Substitutions in a nanobody against a DUF1476 protein

The target was a DUF1476 domain-containing protein from Alsobacter.

Target sequence, possibly a single domain: MSINAAQSDITRQRDAVLKEGMRSMWTHALGRTVLDLARVGELDAKHLLAELERRLSDAKHEPAQALRMEAFDEALSRLREALAEAA

Starting nanobody, numbered sequentially along the chain: QVQLQESGGGLVQAGGSLRLSCAASGSISSLNFVGWYRQAPGKQRELVAHSFNGGLTLYADSVKGRFTISRDNAKNTVYLQMNSLKPEDTAVYYCNAIRFSDDGDYYDYWGQGTQVTVSS

This is the structural model for those sequences.
């Protein structure tokens, strides 16, 4: 195996570990968004969903911050699941 | 702001050992990933070892079994123990750390590097 192929493989493994780690931060991403909306008097389920979607979109448009989208994507998934259960 | 400073590099004969240290100016317990890279003359910087907060480690195949990454949160220090050194391990070694913020951001920190030279 060439040294470039070996480095490509370890880089991919590192990226996977970083993505998993950032995904585990979803509770912090969610909690911060809740607090931000509460401070301006706009906290409810509709605004929370919209704001998380906006923050996910912002992370996707910032290549240097692409790992951020993992936390917001997971936060959205968890919130949507909880809201569906209440319905 | 976290600043990283490497130490412990130097000249060593093939087969010898060195331990590199990377001291952090801030709390290392907030650093989610720590790692070591190296860059030999005329080559691209390559990942040598990486440690995820408290457990998961990755090593380049060329150093597996010979190098060990560790950290001591009480001393705010990351280590790279390098055993059975070979001339091809000659490089500048860089400490790297990544901190995930509560805001969903992340921060990437680099040291200035320390030279390791392995003579045959």
């Amino acid at each position: 195996m060439s040294i470039n192929a070996a480095q490509s493989d370890i880089t991919r493994q590192r990226d996977a570990v970083l993505k998993e780690g950032m995904r585990s931060m979803w509770t912090h991403a969610l909690g911060r968004t809740v607090l931000d909306l509460a401070r301006v008097g706009e906290l409810d389920a509709k605004h929370l969903l919209a704001e998380l979607e906006r923050r996910l979109s912002d992370a996707k448009h910032e290549p240097a911050q692409a790992l951020r989208m993992e936390a917001f994507d997971e936060a959205l998934s968890r919130l949507r699941e909880a809201l569906a259960e209440a319905a | 702001q976290v600043q990283l400073q490497e130490s412990g590099g130097g000249l060593v004969q093939a087969g010898g050992s060195l331990r590199l240290s990377c001291a952090a100016s801030g709390s290392i317990s907030s650093l989610n990933f720590v790692g070591w890279y190296r860059q030999a003359p005329g080559k691209q910087r390559e990942l040598v070892a990486h440690s995820f907060n408290g457990g998961l480690t990755l090593y380049a195949d060329s150093v597996k079994g010979r190098f060990t990454i560790s950290r001591d949160n009480a001393k705010n220090t990351v280590y790279l123990q390098m055993n059975s050194l070979k001339p091809e391990d000659t490089a500048v070694y860089y400490c790297n750390a990544i901190r995930f913020s509560d805001d969903g951001d992340y921060y990437d920190y680099w040291g200035q590097g320390t030279q390791v030279t392995v003579s045959s």

Nothing here was measured; all structures and outcomes are predictions.

Trial 1 made p.Phe52Tyr/p.Ser101Asn in the binder. Phe52 in CDR2 rested on target Val17, while Ser101 in CDR3 grazed target Met25. Predicted affinity was compromised. The variant could not be placed reliably, so contacts could not show which substitution was responsible.

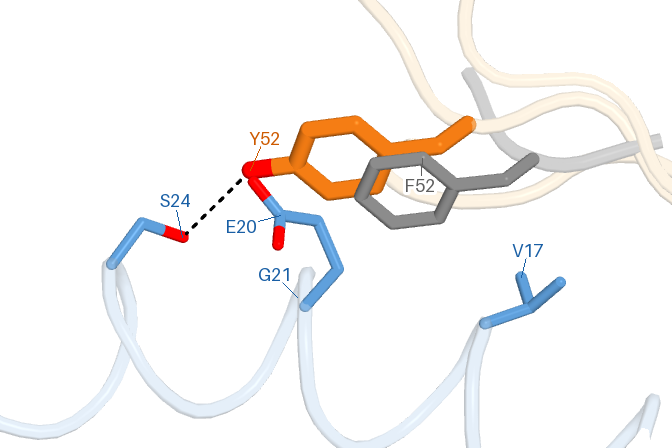
Binder p.Phe52Tyr beside target Val17, Glu20, Gly21 and Ser24, with the old side chain gray, the new one orange and target residues blue. These views use one predicted model apiece and draw its polar contacts as dashes; the discussion ignores those that don't recur across predictions.

Trial 2 made p.Gly104Met in CDR3, where the glycine only brushed target Met22 and Arg68. Recognition of the target was predicted to improve greatly, and the variant became the running best. In a shifted pose, Met104 lay against target Met22, Ala29, Arg68 and Phe72, with a backbone hydrogen bond to Arg68. Its flexible, nonpolar side chain probably filled a hydrophobic space that glycine had left empty.

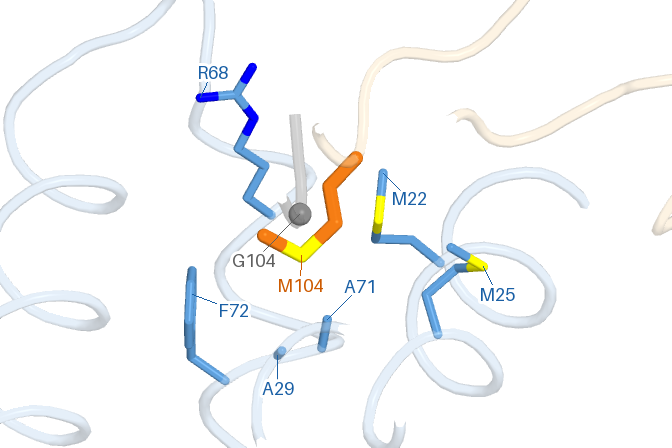
Binder p.Gly104Met among target Met22, Met25, Ala29, Arg68, Ala71 and Phe72.

Trial 3 made p.Ile98Asp/p.Asp102Glu in CDR3. Ile98 touched target Leu18, and Asp102 hydrogen-bonded to target His28 and, through the backbone, Arg32. In the model, the variant seemed to bind far less strongly than the running best. No dependable pose emerged. A charge beside leucine was plausibly costly, although the longer acid at position 102 may also have disturbed the hydrogen bonds.

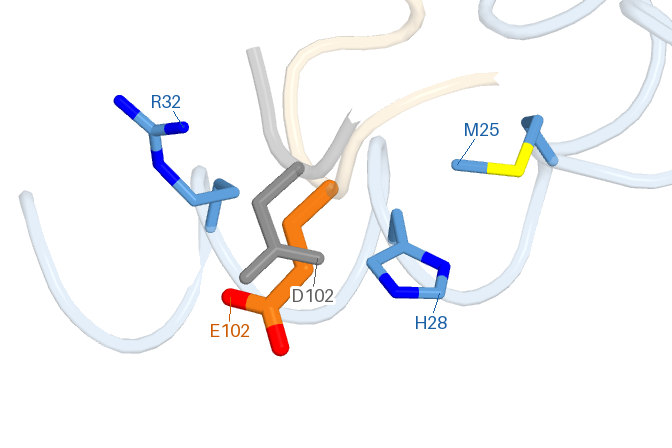
Binder p.Asp102Glu, laid onto the earlier design's pose, with target Met25, His28 and Arg32.

Trial 4 made p.Asn96Phe, replacing a CDR3 residue that hydrogen-bonded to target Arg14. The variant was dropped, with worse predicted binding. Phe96 leaned on Arg14, but the hydrogen bond was gone, as was the one from binder Tyr37. This arginine apparently preferred polar partners here to a bulky ring.

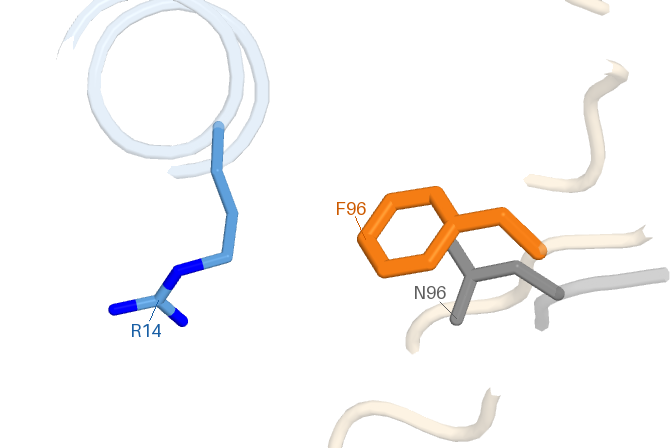
Binder p.Asn96Phe beside target Arg14.

Trial 5 made p.Phe33Leu/p.Ser101Lys/p.Asp108Asn. Phe33 in CDR1 touched target Val17; in CDR3, Ser101 skimmed target Met25 and Asp108 formed a salt bridge with target Arg14. Computed affinity was severely compromised, and the pose was uncertain. Removing an acid and adding a lysine may have suited this arginine-bearing surface poorly, but the lost ring could also have mattered.

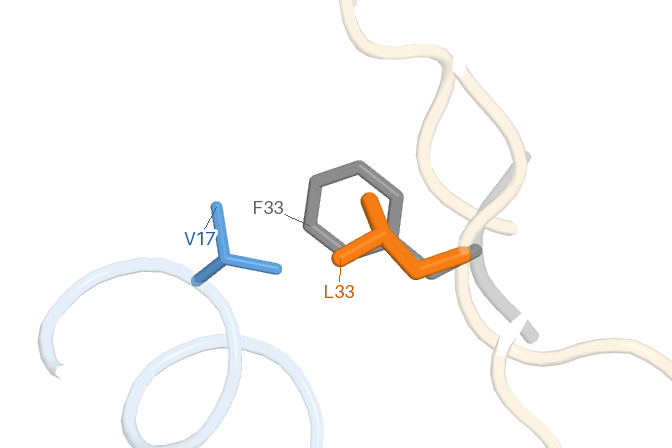
Binder p.Phe33Leu, laid onto the earlier design's pose, with target Val17.

Trial 6 made p.Asn32Phe in CDR1, where the asparagine scarcely reached target Met25. Recognition was predicted to improve, and the substitution was carried forward. Phe32 had no stable target contact, so its own contacts did not explain the gain. The effect may have been indirect, since binder Leu31, Leu47 and Leu56 now met target Met25, Val17 and Glu20, respectively.

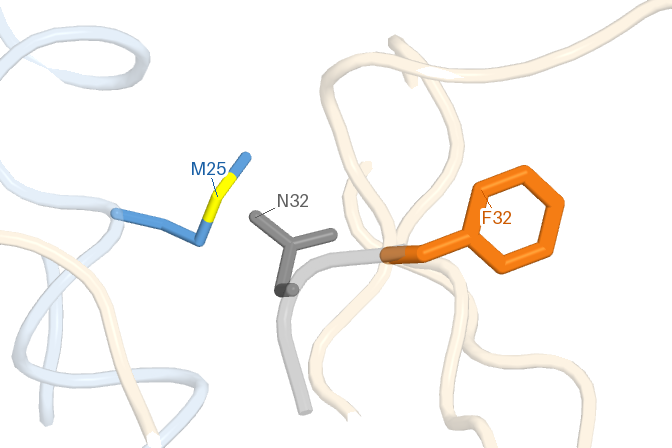
Binder p.Asn32Phe with target Met25.

Trial 7 made p.Phe52Trp/p.Asp105Tyr/p.Tyr106Arg. Phe52 covered target Val17, Glu20 and Gly21. In CDR3, Asp105 formed a salt bridge with target Arg68, and Tyr106 touched target Leu18 and Leu67. The modelled variant seemed to bind more strongly than the running best and replaced it. The pose shifted: Trp52 met target Val17, Tyr105 lay against target Gln65 and Arg68, and Arg106 made a backbone hydrogen bond to that glutamine. Binder Phe32 now reached target Val17, Leu18 and Gly21. This repacking may have outweighed the lost salt bridge, though no single substitution could be credited.

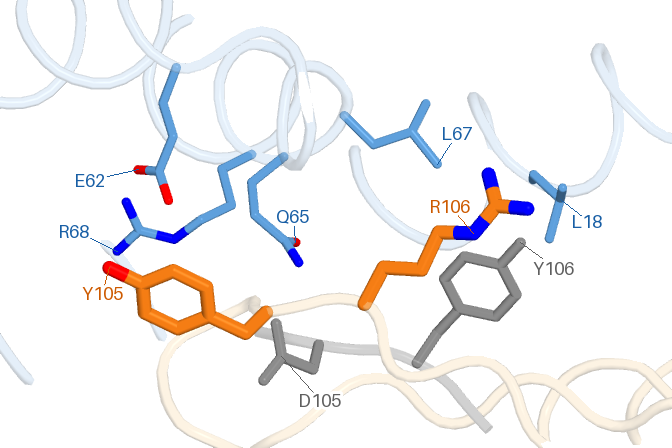
Binder p.Asp105Tyr/p.Tyr106Arg with target Leu18, Glu62, Gln65, Leu67 and Arg68.

Trial 8 made p.Phe33Trp/p.Ser101Ala. Phe33 now rested on target Arg14, while Ser101 still grazed target Met25. The variant was dropped, as predicted binding was far worse. It had no trustworthy pose. Tryptophan may have been too large, or the loop may have needed the serine hydroxyl.

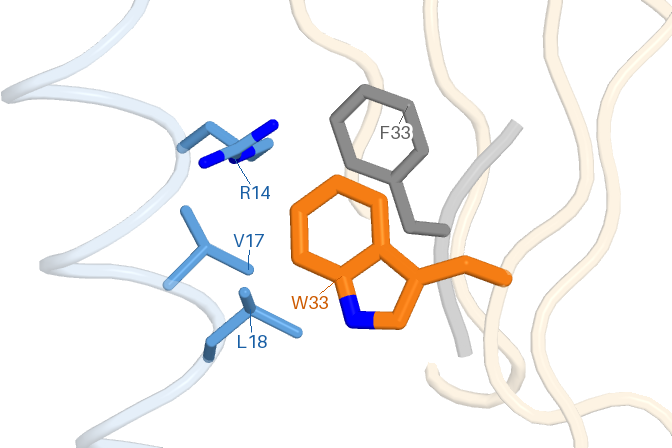
Binder p.Phe33Trp with target Arg14, Val17 and Leu18.

Trial 9 made p.His50Leu/p.Met104Trp/p.Arg106Tyr. His50 in CDR2 touched target Ile10 and Arg14. Met104 sat among target Met22, Met25, His28, Ala29, Ala71 and Phe72, and Arg106 had its backbone bond to target Gln65. Predicted affinity was heavily compromised, with no reliable placement. Crowding by tryptophan in the methionine's pocket was one possible cause.

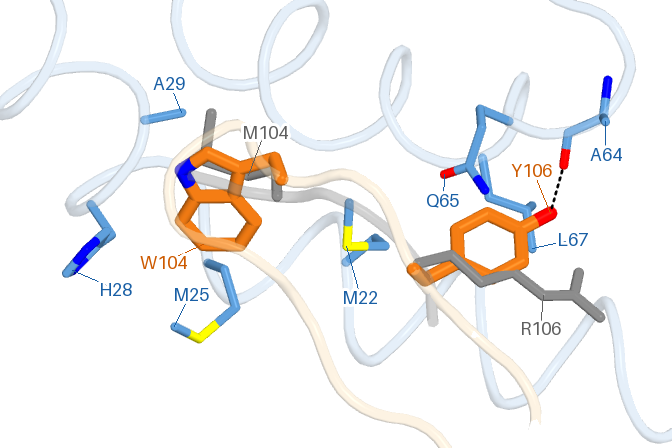
Binder p.Met104Trp/p.Arg106Tyr with target residues including Met22, Met25, His28, Gln65 and Leu67.

Trial 10 made p.Phe100Tyr in CDR3, where the ring nestled among target Leu18, Gly21, Met22, Met25 and Leu67. Recognition was predicted to deteriorate sharply, and no convincing pose was found. Only a hydroxyl had been added, which suggested that this nonpolar site had no room or no hydrogen-bond partner for it.

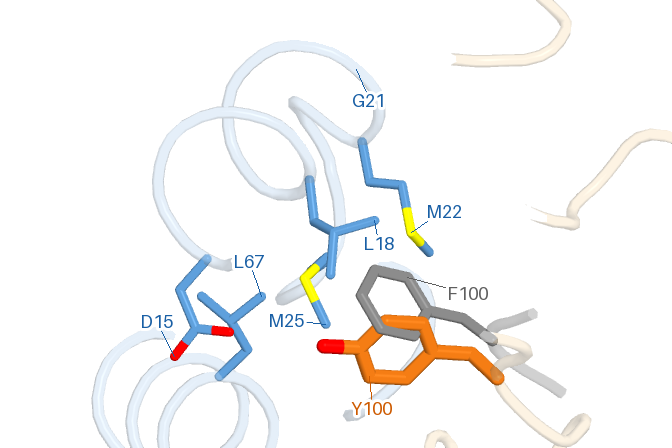
Binder p.Phe100Tyr with target Asp15, Leu18, Gly21, Met22, Met25 and Leu67.

Trial 11 made p.Phe33Glu/p.Trp52Phe, whose old side chains touched target Arg14 and Val17, respectively. By prediction, the variant bound far less strongly than the running best. Glu33 lay against target Leu18 with no salt bridge to Arg14, and Phe52 touched target Arg14, Val17 and Leu18. An acid on a nonpolar surface was a likely penalty, though the smaller ring at position 52 may have contributed.

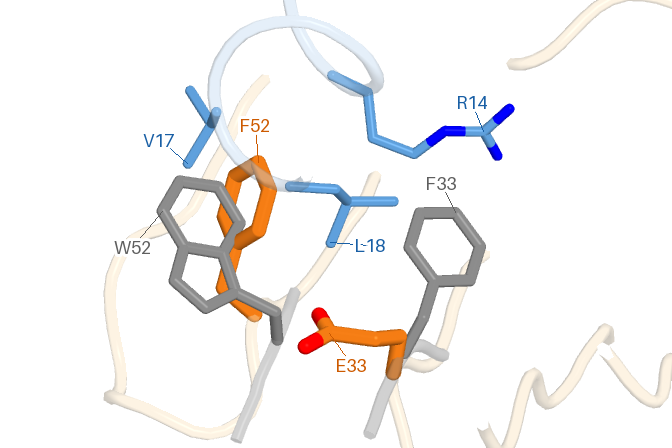
Binder p.Phe33Glu/p.Trp52Phe, with the old binder laid onto the new pose, beside target Arg14, Val17 and Leu18.

Trial 12 made p.Met104Leu/p.Arg106Tyr. Met104 occupied the pocket around target Met22 and Phe72, and Arg106 hydrogen-bonded to target Gln65. The variant was dropped for worse predicted binding. Leu104 kept the pocket contacts except target His28. Tyr106 touched target Met22, Gln65, Leu67 and Arg68 and added hydrogen bonds to the target backbone. The richer contacts did not explain the loss; perhaps branched leucine fitted less well than methionine.

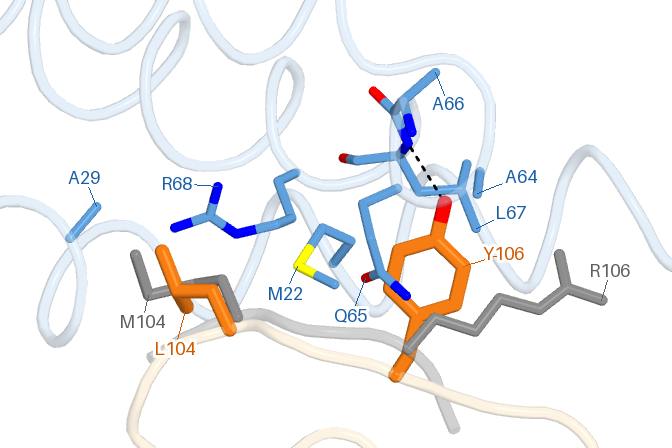
Binder p.Met104Leu/p.Arg106Tyr with target residues including Met22, Ala29, Gln65, Leu67 and Arg68.

Trial 13 made p.Met104Gly, removing the side chain that lay among target Met22, Met25, His28, Ala29, Ala71 and Phe72. Modelled affinity was greatly compromised. Glycine merely skimmed target Met22, Gln65 and Arg68. This isolated reversal of trial 2 supported the inference that filling the pocket mattered, even after other changes to the binder.

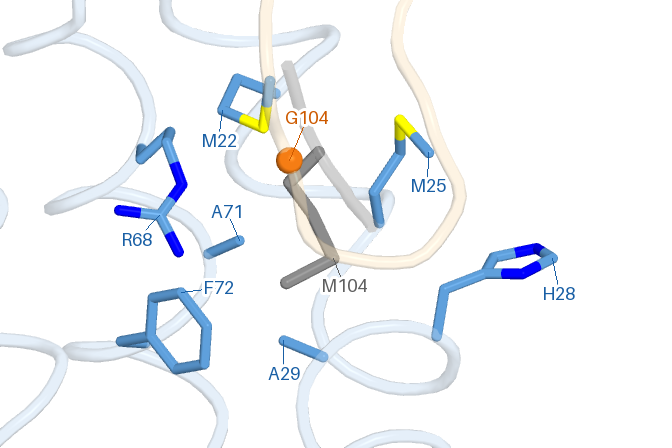
Binder p.Met104Gly with target Met22, Met25, His28, Ala29, Arg68, Ala71 and Phe72.

Trial 14 made p.Phe33Val/p.Phe100Leu. Phe33 touched target Arg14, and Phe100 spanned target Leu18, Gly21, Met22, Met25 and Leu67. Recognition was predicted to deteriorate greatly. Val33 hardly reached target Leu18, and Leu100 retained only target Met22. The smaller side chains probably left gaps that new hydrogen bonds elsewhere in CDR3 could not offset.

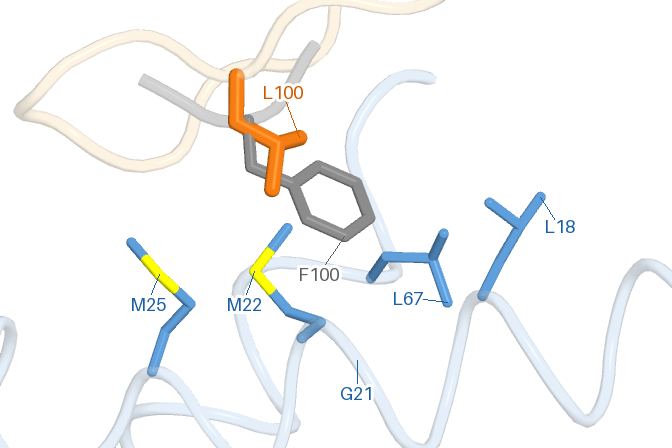
Binder p.Phe100Leu with target Leu18, Gly21, Met22, Met25 and Leu67.

Trial 15 made p.Phe100Leu/p.Met104Val, changing residues that both lay against target Met22 and Met25. The computed variant seemed to bind far more weakly than the running best. Its pose was unresolved, but shrinking both side chains plausibly left the hydrophobic surface poorly covered.

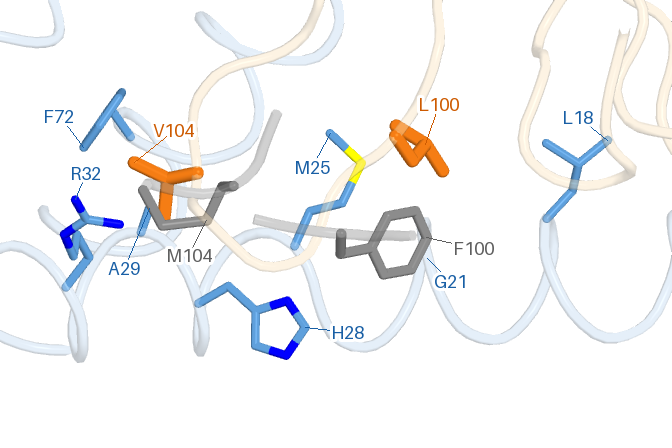
Binder p.Phe100Leu/p.Met104Val with target residues including Leu18, Met25, His28, Ala29 and Phe72.

Trial 16 made p.Phe33Tyr/p.Leu56Asn. Phe33 rested on target Arg14, while Leu56 in CDR2 had no lasting target contact. The variant was a keeper, with better predicted binding. Tyr33 touched both Arg14 and Leu18 of the target, and Asn56 likewise found no steady partner. The wider reach of tyrosine may have helped, but the two substitutions were not tested separately.

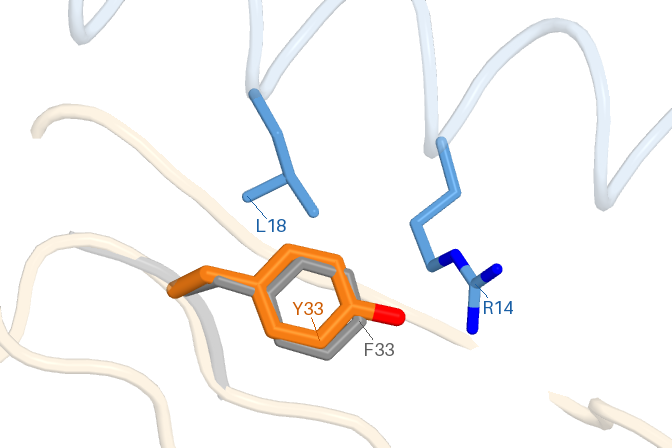
Binder p.Phe33Tyr with target Arg14 and Leu18.

That variant was the overall best, predicted to bind far better than the start and with a confidently modelled interface. It carried p.Asn32Phe/p.Phe33Tyr/p.Phe52Trp/p.Leu56Asn/p.Gly104Met/p.Asp105Tyr/p.Tyr106Arg.

Final sequence: QVQLQESGGGLVQAGGSLRLSCAASGSISSLFYVGWYRQAPGKQRELVAHSWNGGNTLYADSVKGRFTISRDNAKNTVYLQMNSLKPEDTAVYYCNAIRFSDDMYRYDYWGQGTQVTVSS

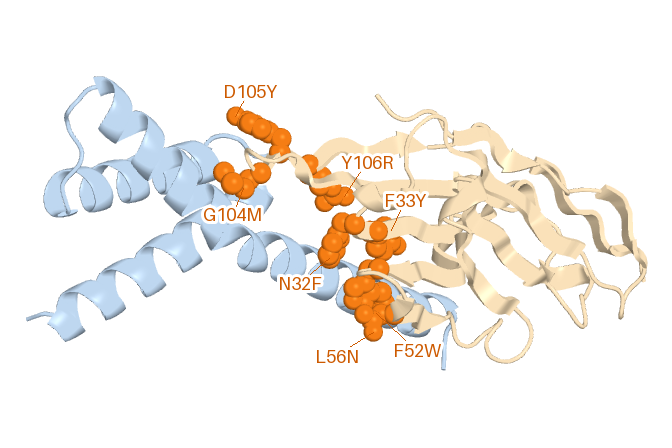
The whole final complex, with the target pale blue, the binder pale orange and side chains that differ from the start as orange spheres.

The predictions favored a binder anchored by nonpolar CDR3 side chains on the target's helices. The clearest evidence supported Phe100 against target Leu18, Gly21, Met22, Met25 and Leu67, and a long, flexible Met104 reaching toward target Ala29, Ala71 and Phe72. Aromatic binder residues Phe32, Tyr33 and Trp52 covered the target helix from Arg14 to Gly21, while binder Tyr105 and Arg106 met the region of target Gln65 and Arg68. Of these, only Phe32 was introduced alone. Target Arg14 appeared to need hydrogen-bond partners, such as the binder's framework Tyr37.

The predictions disfavored a hydroxyl on the ring at binder position 100, glycine at 104 and phenylalanine at 96. With less certainty, because other substitutions came with them, they also argued against leucine at 100, branched or bulky replacements at 104, an acid at 98, any tested replacement of Ser101, and aliphatic, acidic or oversized side chains at 33.